Biochemist: The target is a copper amine oxidase N-terminal domain-containing protein from Paenibacillus: MDEKVLEFEQLPILVDGTTLVPMRKIFESLGAEIEWHAETSTVTAHKGQTTIQLTIDSDSAIINGELTKLDAPPIIKIGVTLVPVRFISESLGTKVEWKETTKTVQITSN

The starting antibody Fv, numbered sequentially along its heavy (H:) and light (L:) chains, is: VH: EVQLQESGPGLVKPSQSLSLTCTVTGYSITGPYSWNWLRQLPGNKLEWMGYIAFGGYIYYNPSLKRRISITRDTSKNQFFLQLNSVTTEDTATYYCARTPISSLSEDTYWGQGTSVTVSS VL: DIQMTQTTSSLSASLGDRVTISCRASQDIYKDLNWYQQKPDGTVKLLIYYSSNLRSGVPSRFSGSGSGTDYSLTISNLDQDDIATYFCQQGYYITWTFGGGTKLEIK

Structural biologist: All structures and binding effects here are inferred by computation rather than observed.

Biochemist: H:F54, in CDR-H2, rests against target T55, while L:Y93, in CDR-L3, grazes L11 and K77. Is H:F54L/L:Y93I a better binder than the start?

Structural biologist: No, it's predicted to be far poorer, with no reliable binding pose. Both swaps replace aromatic rings with smaller aliphatic groups, and either could be responsible.

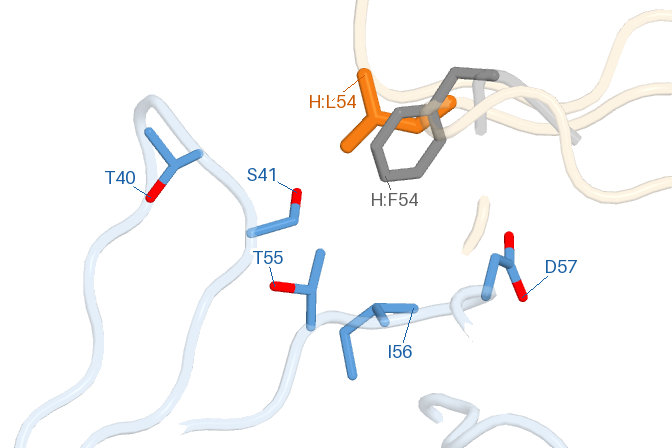
H:F54L near target T55 and D57, with the old side chain gray, the new one orange and target residues blue. Here and below, any dashes link polar atoms that lie close in one sampled model; the text follows the consensus of the predictions, so the two can differ.

Biochemist: L:Y30, in CDR-L1, and L:Y92 both touch Q10 and hydrogen-bond to the L11 backbone. L:Y92 also hydrogen-bonds to Q10 and packs against I13, K77 and I78. What's the likely effect of L:Y30W/L:Y92H?

Structural biologist: Likely a large loss in binding; the model finds no convincing complex. Both positions stay aromatic, so ring shape or the tyrosine hydroxyls may matter.

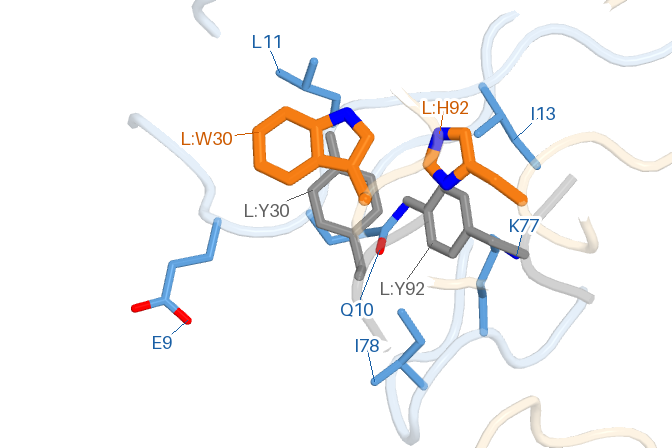
L:Y30W/L:Y92H beside target Q10, L11, I13 and I78.

Biochemist: The L:G91 backbone hydrogen-bonds to K77. Is L:G91R an upgrade?

Structural biologist: No, a steep predicted downgrade, without a dependable pose. A long, positive side chain beside that lysine could bring both crowding and repulsion.

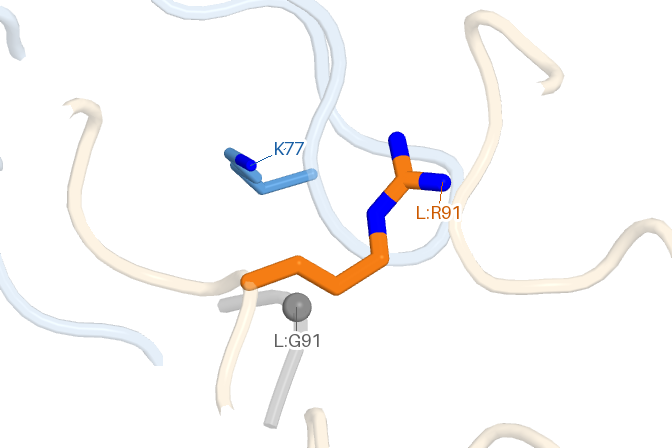
L:G91R beside target K77.

Biochemist: H:F54Y/L:Y92V alters the ring on T55 and the tyrosine spanning Q10 to I78. Should I expect binding to stay intact or change?

Structural biologist: Expect a change, much for the worse, with no clear docking. Valine lacks tyrosine's reach and hydroxyl, though the heavy-chain swap may also contribute.

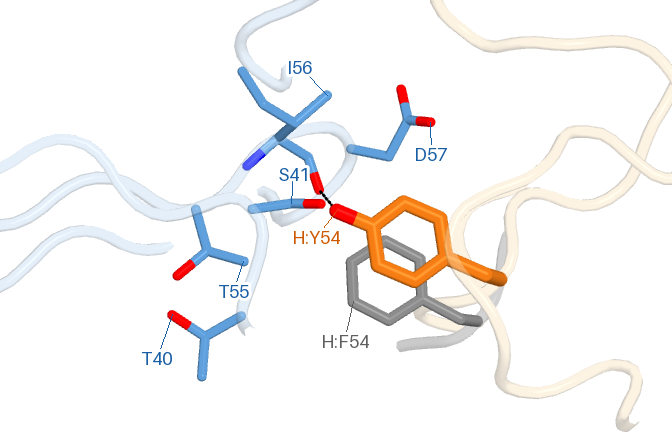
H:F54Y near target T55, I56 and D57.

Biochemist: L:Y92V/L:Y93I replaces that same tyrosine and its lightly touching neighbor. Does it bind less well than the start?

Structural biologist: Yes, far less well in the prediction, and its placement is uncertain. Adjacent beta-branched residues might distort CDR-L3, besides giving up the ring contacts.

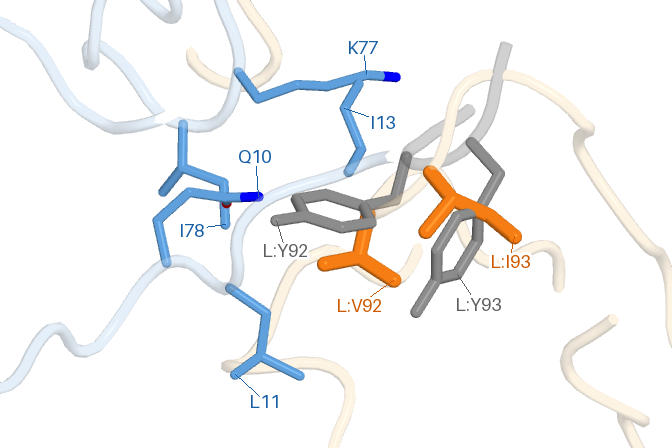
L:Y92V/L:Y93I near target Q10, L11, I13 and K77.

Biochemist: H:P32, in CDR-H1, only brushes S41, whereas L:Y92 is extensively engaged. Should H:P32R/L:Y92D be considered a downgrade?

Structural biologist: Yes, a severe predicted downgrade, with no trustworthy pose. Aspartate probably suits I13 and I78 poorly, and losing proline could also loosen CDR-H1.

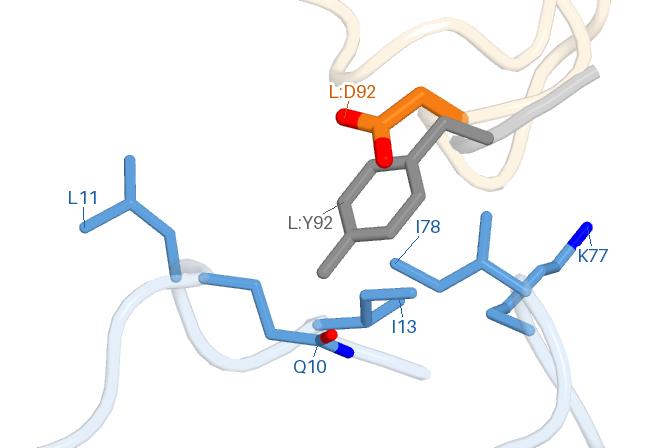
L:Y92D laid onto the earlier design's pose, near target Q10, I13 and I78.

Biochemist: H:I58, in CDR-H2, has no consistent contact with the target. Is H:I58V the better binder?

Structural biologist: Yes, it's predicted to be better, and becomes the current lead. Valine makes no steady contact either, but neighboring H:Y59 now packs against D57. Trimming the side chain may let the loop settle differently.

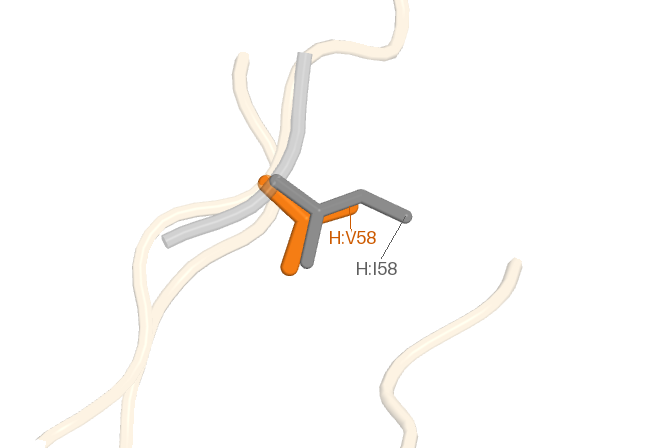
H:I58V, with no target residue close enough to be drawn.

Biochemist: In this lead, H:Y59 touches V15 and D57 and hydrogen-bonds to the latter, while L:Y92 keeps its network. What's the likely effect of H:Y59R/L:Y92F?

Structural biologist: Likely a loss in binding. H:R59 forms a salt bridge with D16, and H:Y51 packs against D57. L:F92 keeps I13 and I78 and makes a backbone hydrogen bond with K77, but both it and L:Y30 lose their hold on Q10 and L11's backbone. The missing hydroxyl may be the cause, though the swaps aren't separated.

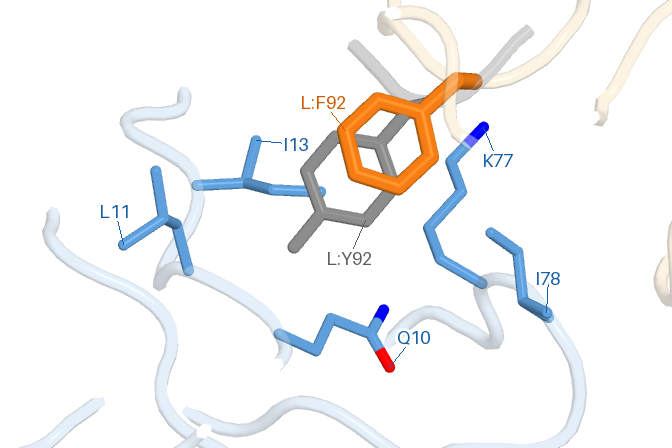
L:Y92F among target Q10, L11, I13, K77 and I78.

Biochemist: H:I101, in CDR-H3, sits against I56, and L:Y93 skims L11, P12 and K77. Is H:I101D/L:Y93M an upgrade?

Structural biologist: No, a large computed downgrade, with no settled pose. Burying a carboxylate against isoleucine is plausibly costly, although the methionine can't be cleared.

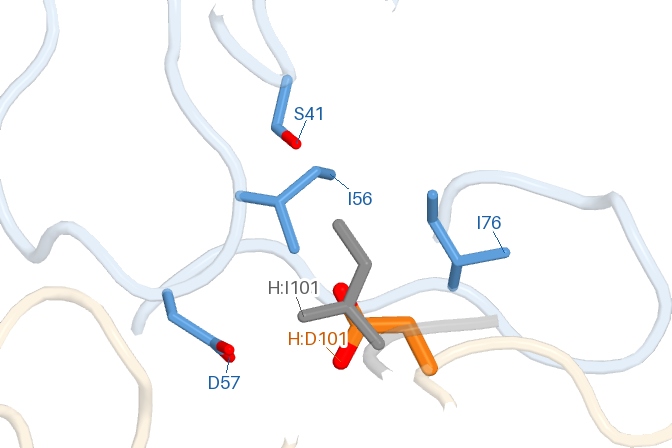
H:I101D near target I56, D57 and I76.

Biochemist: L:Y30 now covers E9, Q10, L11 and I78 and hydrogen-bonds to L11's backbone; L:G91 has its backbone bond to K77. Would L:Y30I/L:G91E leave binding intact?

Structural biologist: It's predicted to make it much worse, and no credible complex emerges. Glutamate could complement K77 but may be too long, while isoleucine sacrifices tyrosine's broad face and hydroxyl.

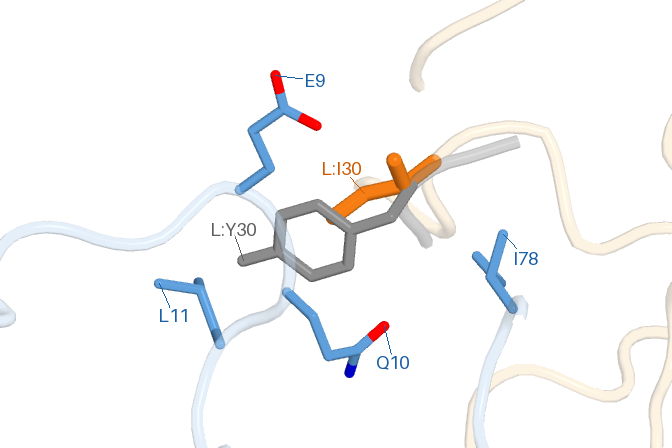
L:Y30I near target E9, Q10, L11 and I78.

Biochemist: H:I101L just moves a branch in the side chain touching I56. Does it bind less well than the current lead?

Structural biologist: Yes, much less well by prediction, with no reliable pose. The contacts don't explain so large an effect from so modest a swap.

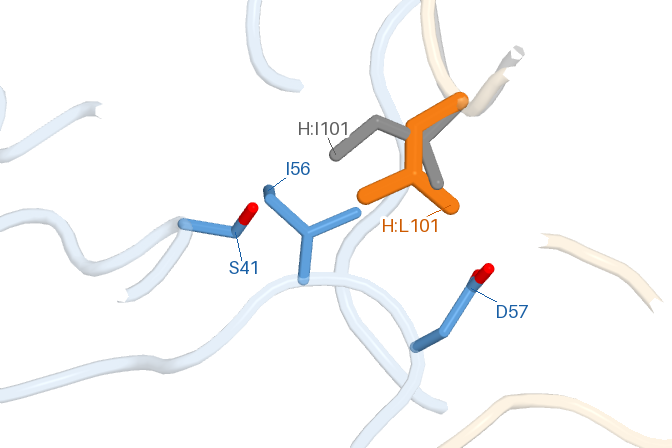
H:I101L near target S41, I56 and D57.

Biochemist: H:G55, in CDR-H2, makes no lasting contact, and L:G91 meets K77 through its backbone. Is H:G55T/L:G91D a downgrade?

Structural biologist: No, a predicted upgrade, and both swaps enter the current lead. H:T55 hydrogen-bonds to the D57 backbone and packs against D57 and S58, while H:Y59 lets go of D57. L:D91 keeps the backbone bond and adds a salt bridge to K77. Short polar side chains seem to fit both sites, but the credit can't be divided.

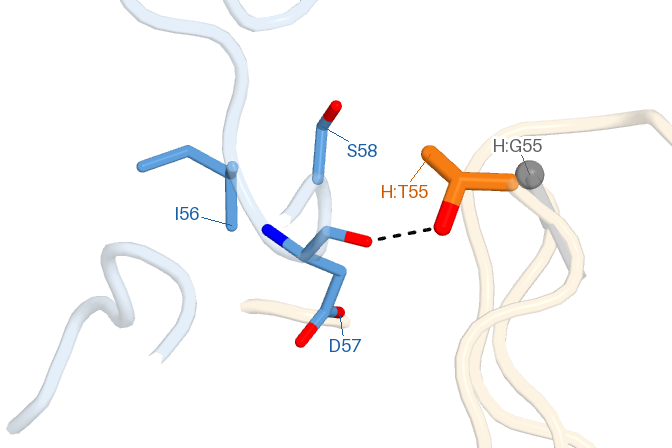
H:G55T beside target I56, D57 and S58.

Biochemist: With H:T55 now nestled against D57 and S58, is H:T55K a better binder?

Structural biologist: No, it's modelled as far poorer. Lysine only grazes the target's own T55 and doesn't pair with D57. Farther away, L:Y92 loses its hydrogen bond to Q10, and L:I94 leaves V15. This spot seems to reward a compact fit over a complementary charge.

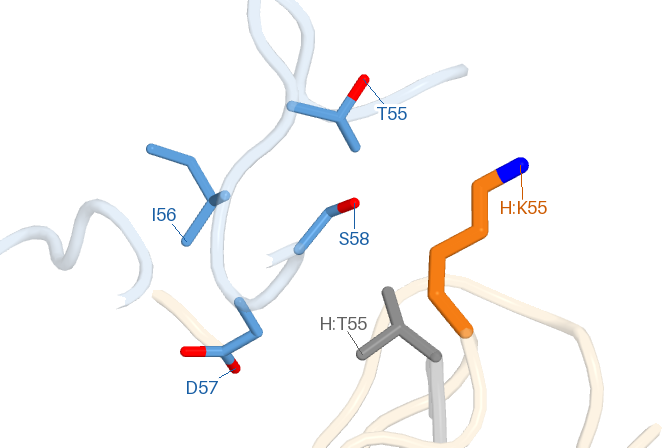
H:T55K near target T55, D57 and S58.

Biochemist: H:I101 still touches I56. What's the likely effect of H:I101L on this lead?

Structural biologist: Likely no real change, so isoleucine stays. Leucine packs against I56 too. The same swap fared badly earlier, so perhaps the added contacts at H:T55 and L:D91 make the interface more forgiving.

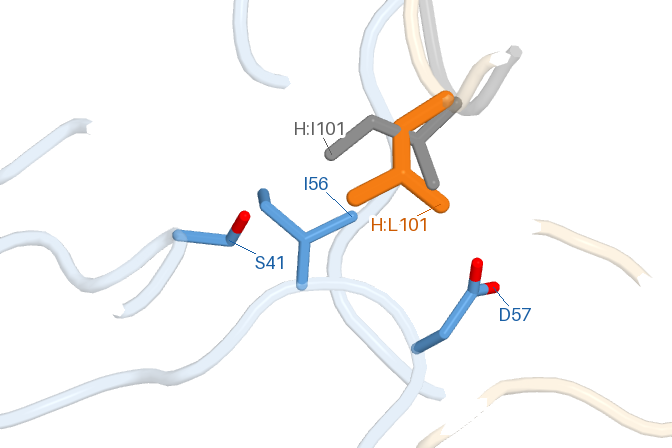
H:I101L beside target I56, with S41 and D57 nearby.

Biochemist: H:L104, in CDR-H3, leans on I78. Is H:L104E an upgrade?

Structural biologist: No, more of a predicted sidegrade, and it isn't kept. Glutamate only skirts I78 and G79. H:Y59 regains its packing and hydrogen bond with D57, H:Y51 loses its own bond there, and L:I94 picks up I75. Either these shifts compensate, or the leucine contributes little.

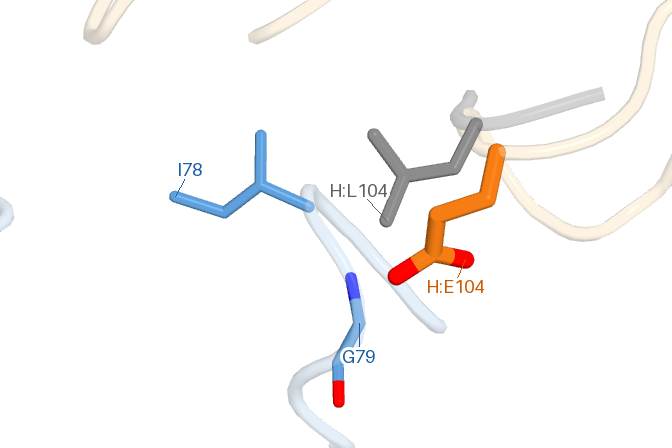
H:L104E near target I78 and G79.

Biochemist: L:Y30 holds Q10 and L11, L:D32 lies against I78, and L:D91 pairs with K77. Should I expect L:Y30N/L:D32L/L:D91Y to change binding?

Structural biologist: Yes, expect it to be much worse. L:L32 still touches I78, but L:N30 scarcely reaches Q10 and I78, and L:Y91 keeps only the backbone bond to K77. L:Y92 also loses I13 and its hydrogen bonds to Q10 and L11. The light-chain contacts appear to depend on one another, though no single swap can be blamed.

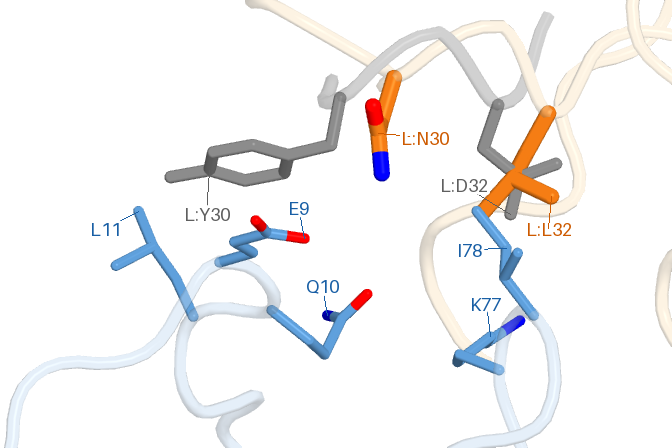
L:Y30N/L:D32L near target Q10, L11, K77 and I78.

Biochemist: H:S102, in CDR-H3, brushes I76, L:I29 has no steady contact, and L:W96 grazes K77. Does H:S102N/L:I29V/L:W96P bind less well than the current lead?

Structural biologist: No, it's predicted to bind better, and all three swaps are kept. H:N102 packs against I76 and hydrogen-bonds to the G79 backbone, plausibly thanks to its longer reach. L:V29 and L:P96 make no consistent contact, but could help by shaping their loops.

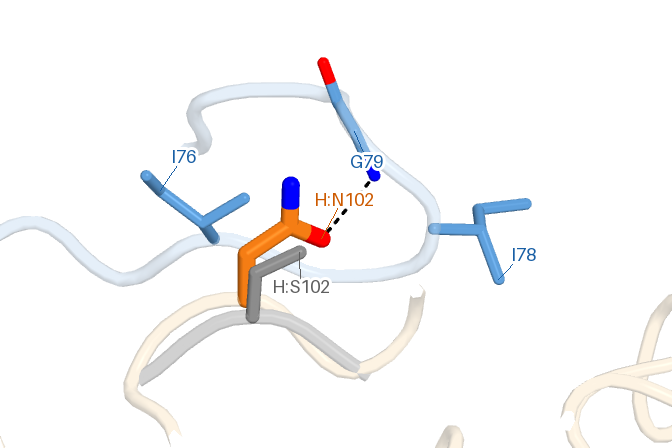
H:S102N beside target I76, I78 and G79.

Biochemist: Which design is best overall?

Structural biologist: That last mutant, which carries H:G55T/H:I58V/H:S102N/L:I29V/L:G91D/L:W96P. It has a confidently modelled interface and is predicted to bind far better than the start: VH: EVQLQESGPGLVKPSQSLSLTCTVTGYSITGPYSWNWLRQLPGNKLEWMGYIAFTGYVYYNPSLKRRISITRDTSKNQFFLQLNSVTTEDTATYYCARTPINSLSEDTYWGQGTSVTVSS VL: DIQMTQTTSSLSASLGDRVTISCRASQDVYKDLNWYQQKPDGTVKLLIYYSSNLRSGVPSRFSGSGSGTDYSLTISNLDQDDIATYFCQQDYYITPTFGGGTKLEIK

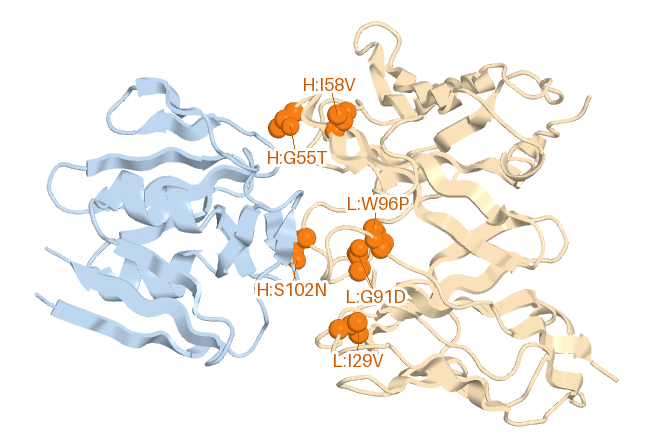
The final complex, with the target pale blue, the binder pale orange and side chains that differ from the start as orange spheres.

Biochemist: So what does this target want from a binder?

Structural biologist: The predictions favor tyrosines at L:30 and L:92, offering rings and hydrogen bonds to Q10 and L11, with L:Y92 also reaching I13 and I78. Every mutant replacing either fared worse, though each carried other swaps too. Beside K77, they favor a short acid at L:91.

On the heavy chain, they favor a compact polar residue at H:55 against D57 and S58, valine behind the interface at H:58, and a branched hydrophobe at H:101 against I56. H:N102 and H:S103 supply hydrogen bonds to the backbone of G79 and I78. Around this core, H:Y59 and L:I94 cover V15, and framework H:K65 pairs with D16, while H:104 can accept a charge.

They argue against long, positive side chains at L:91 and H:55 and, less directly, against an acid at H:101 or trading the light-chain tyrosine network for an isolated salt bridge.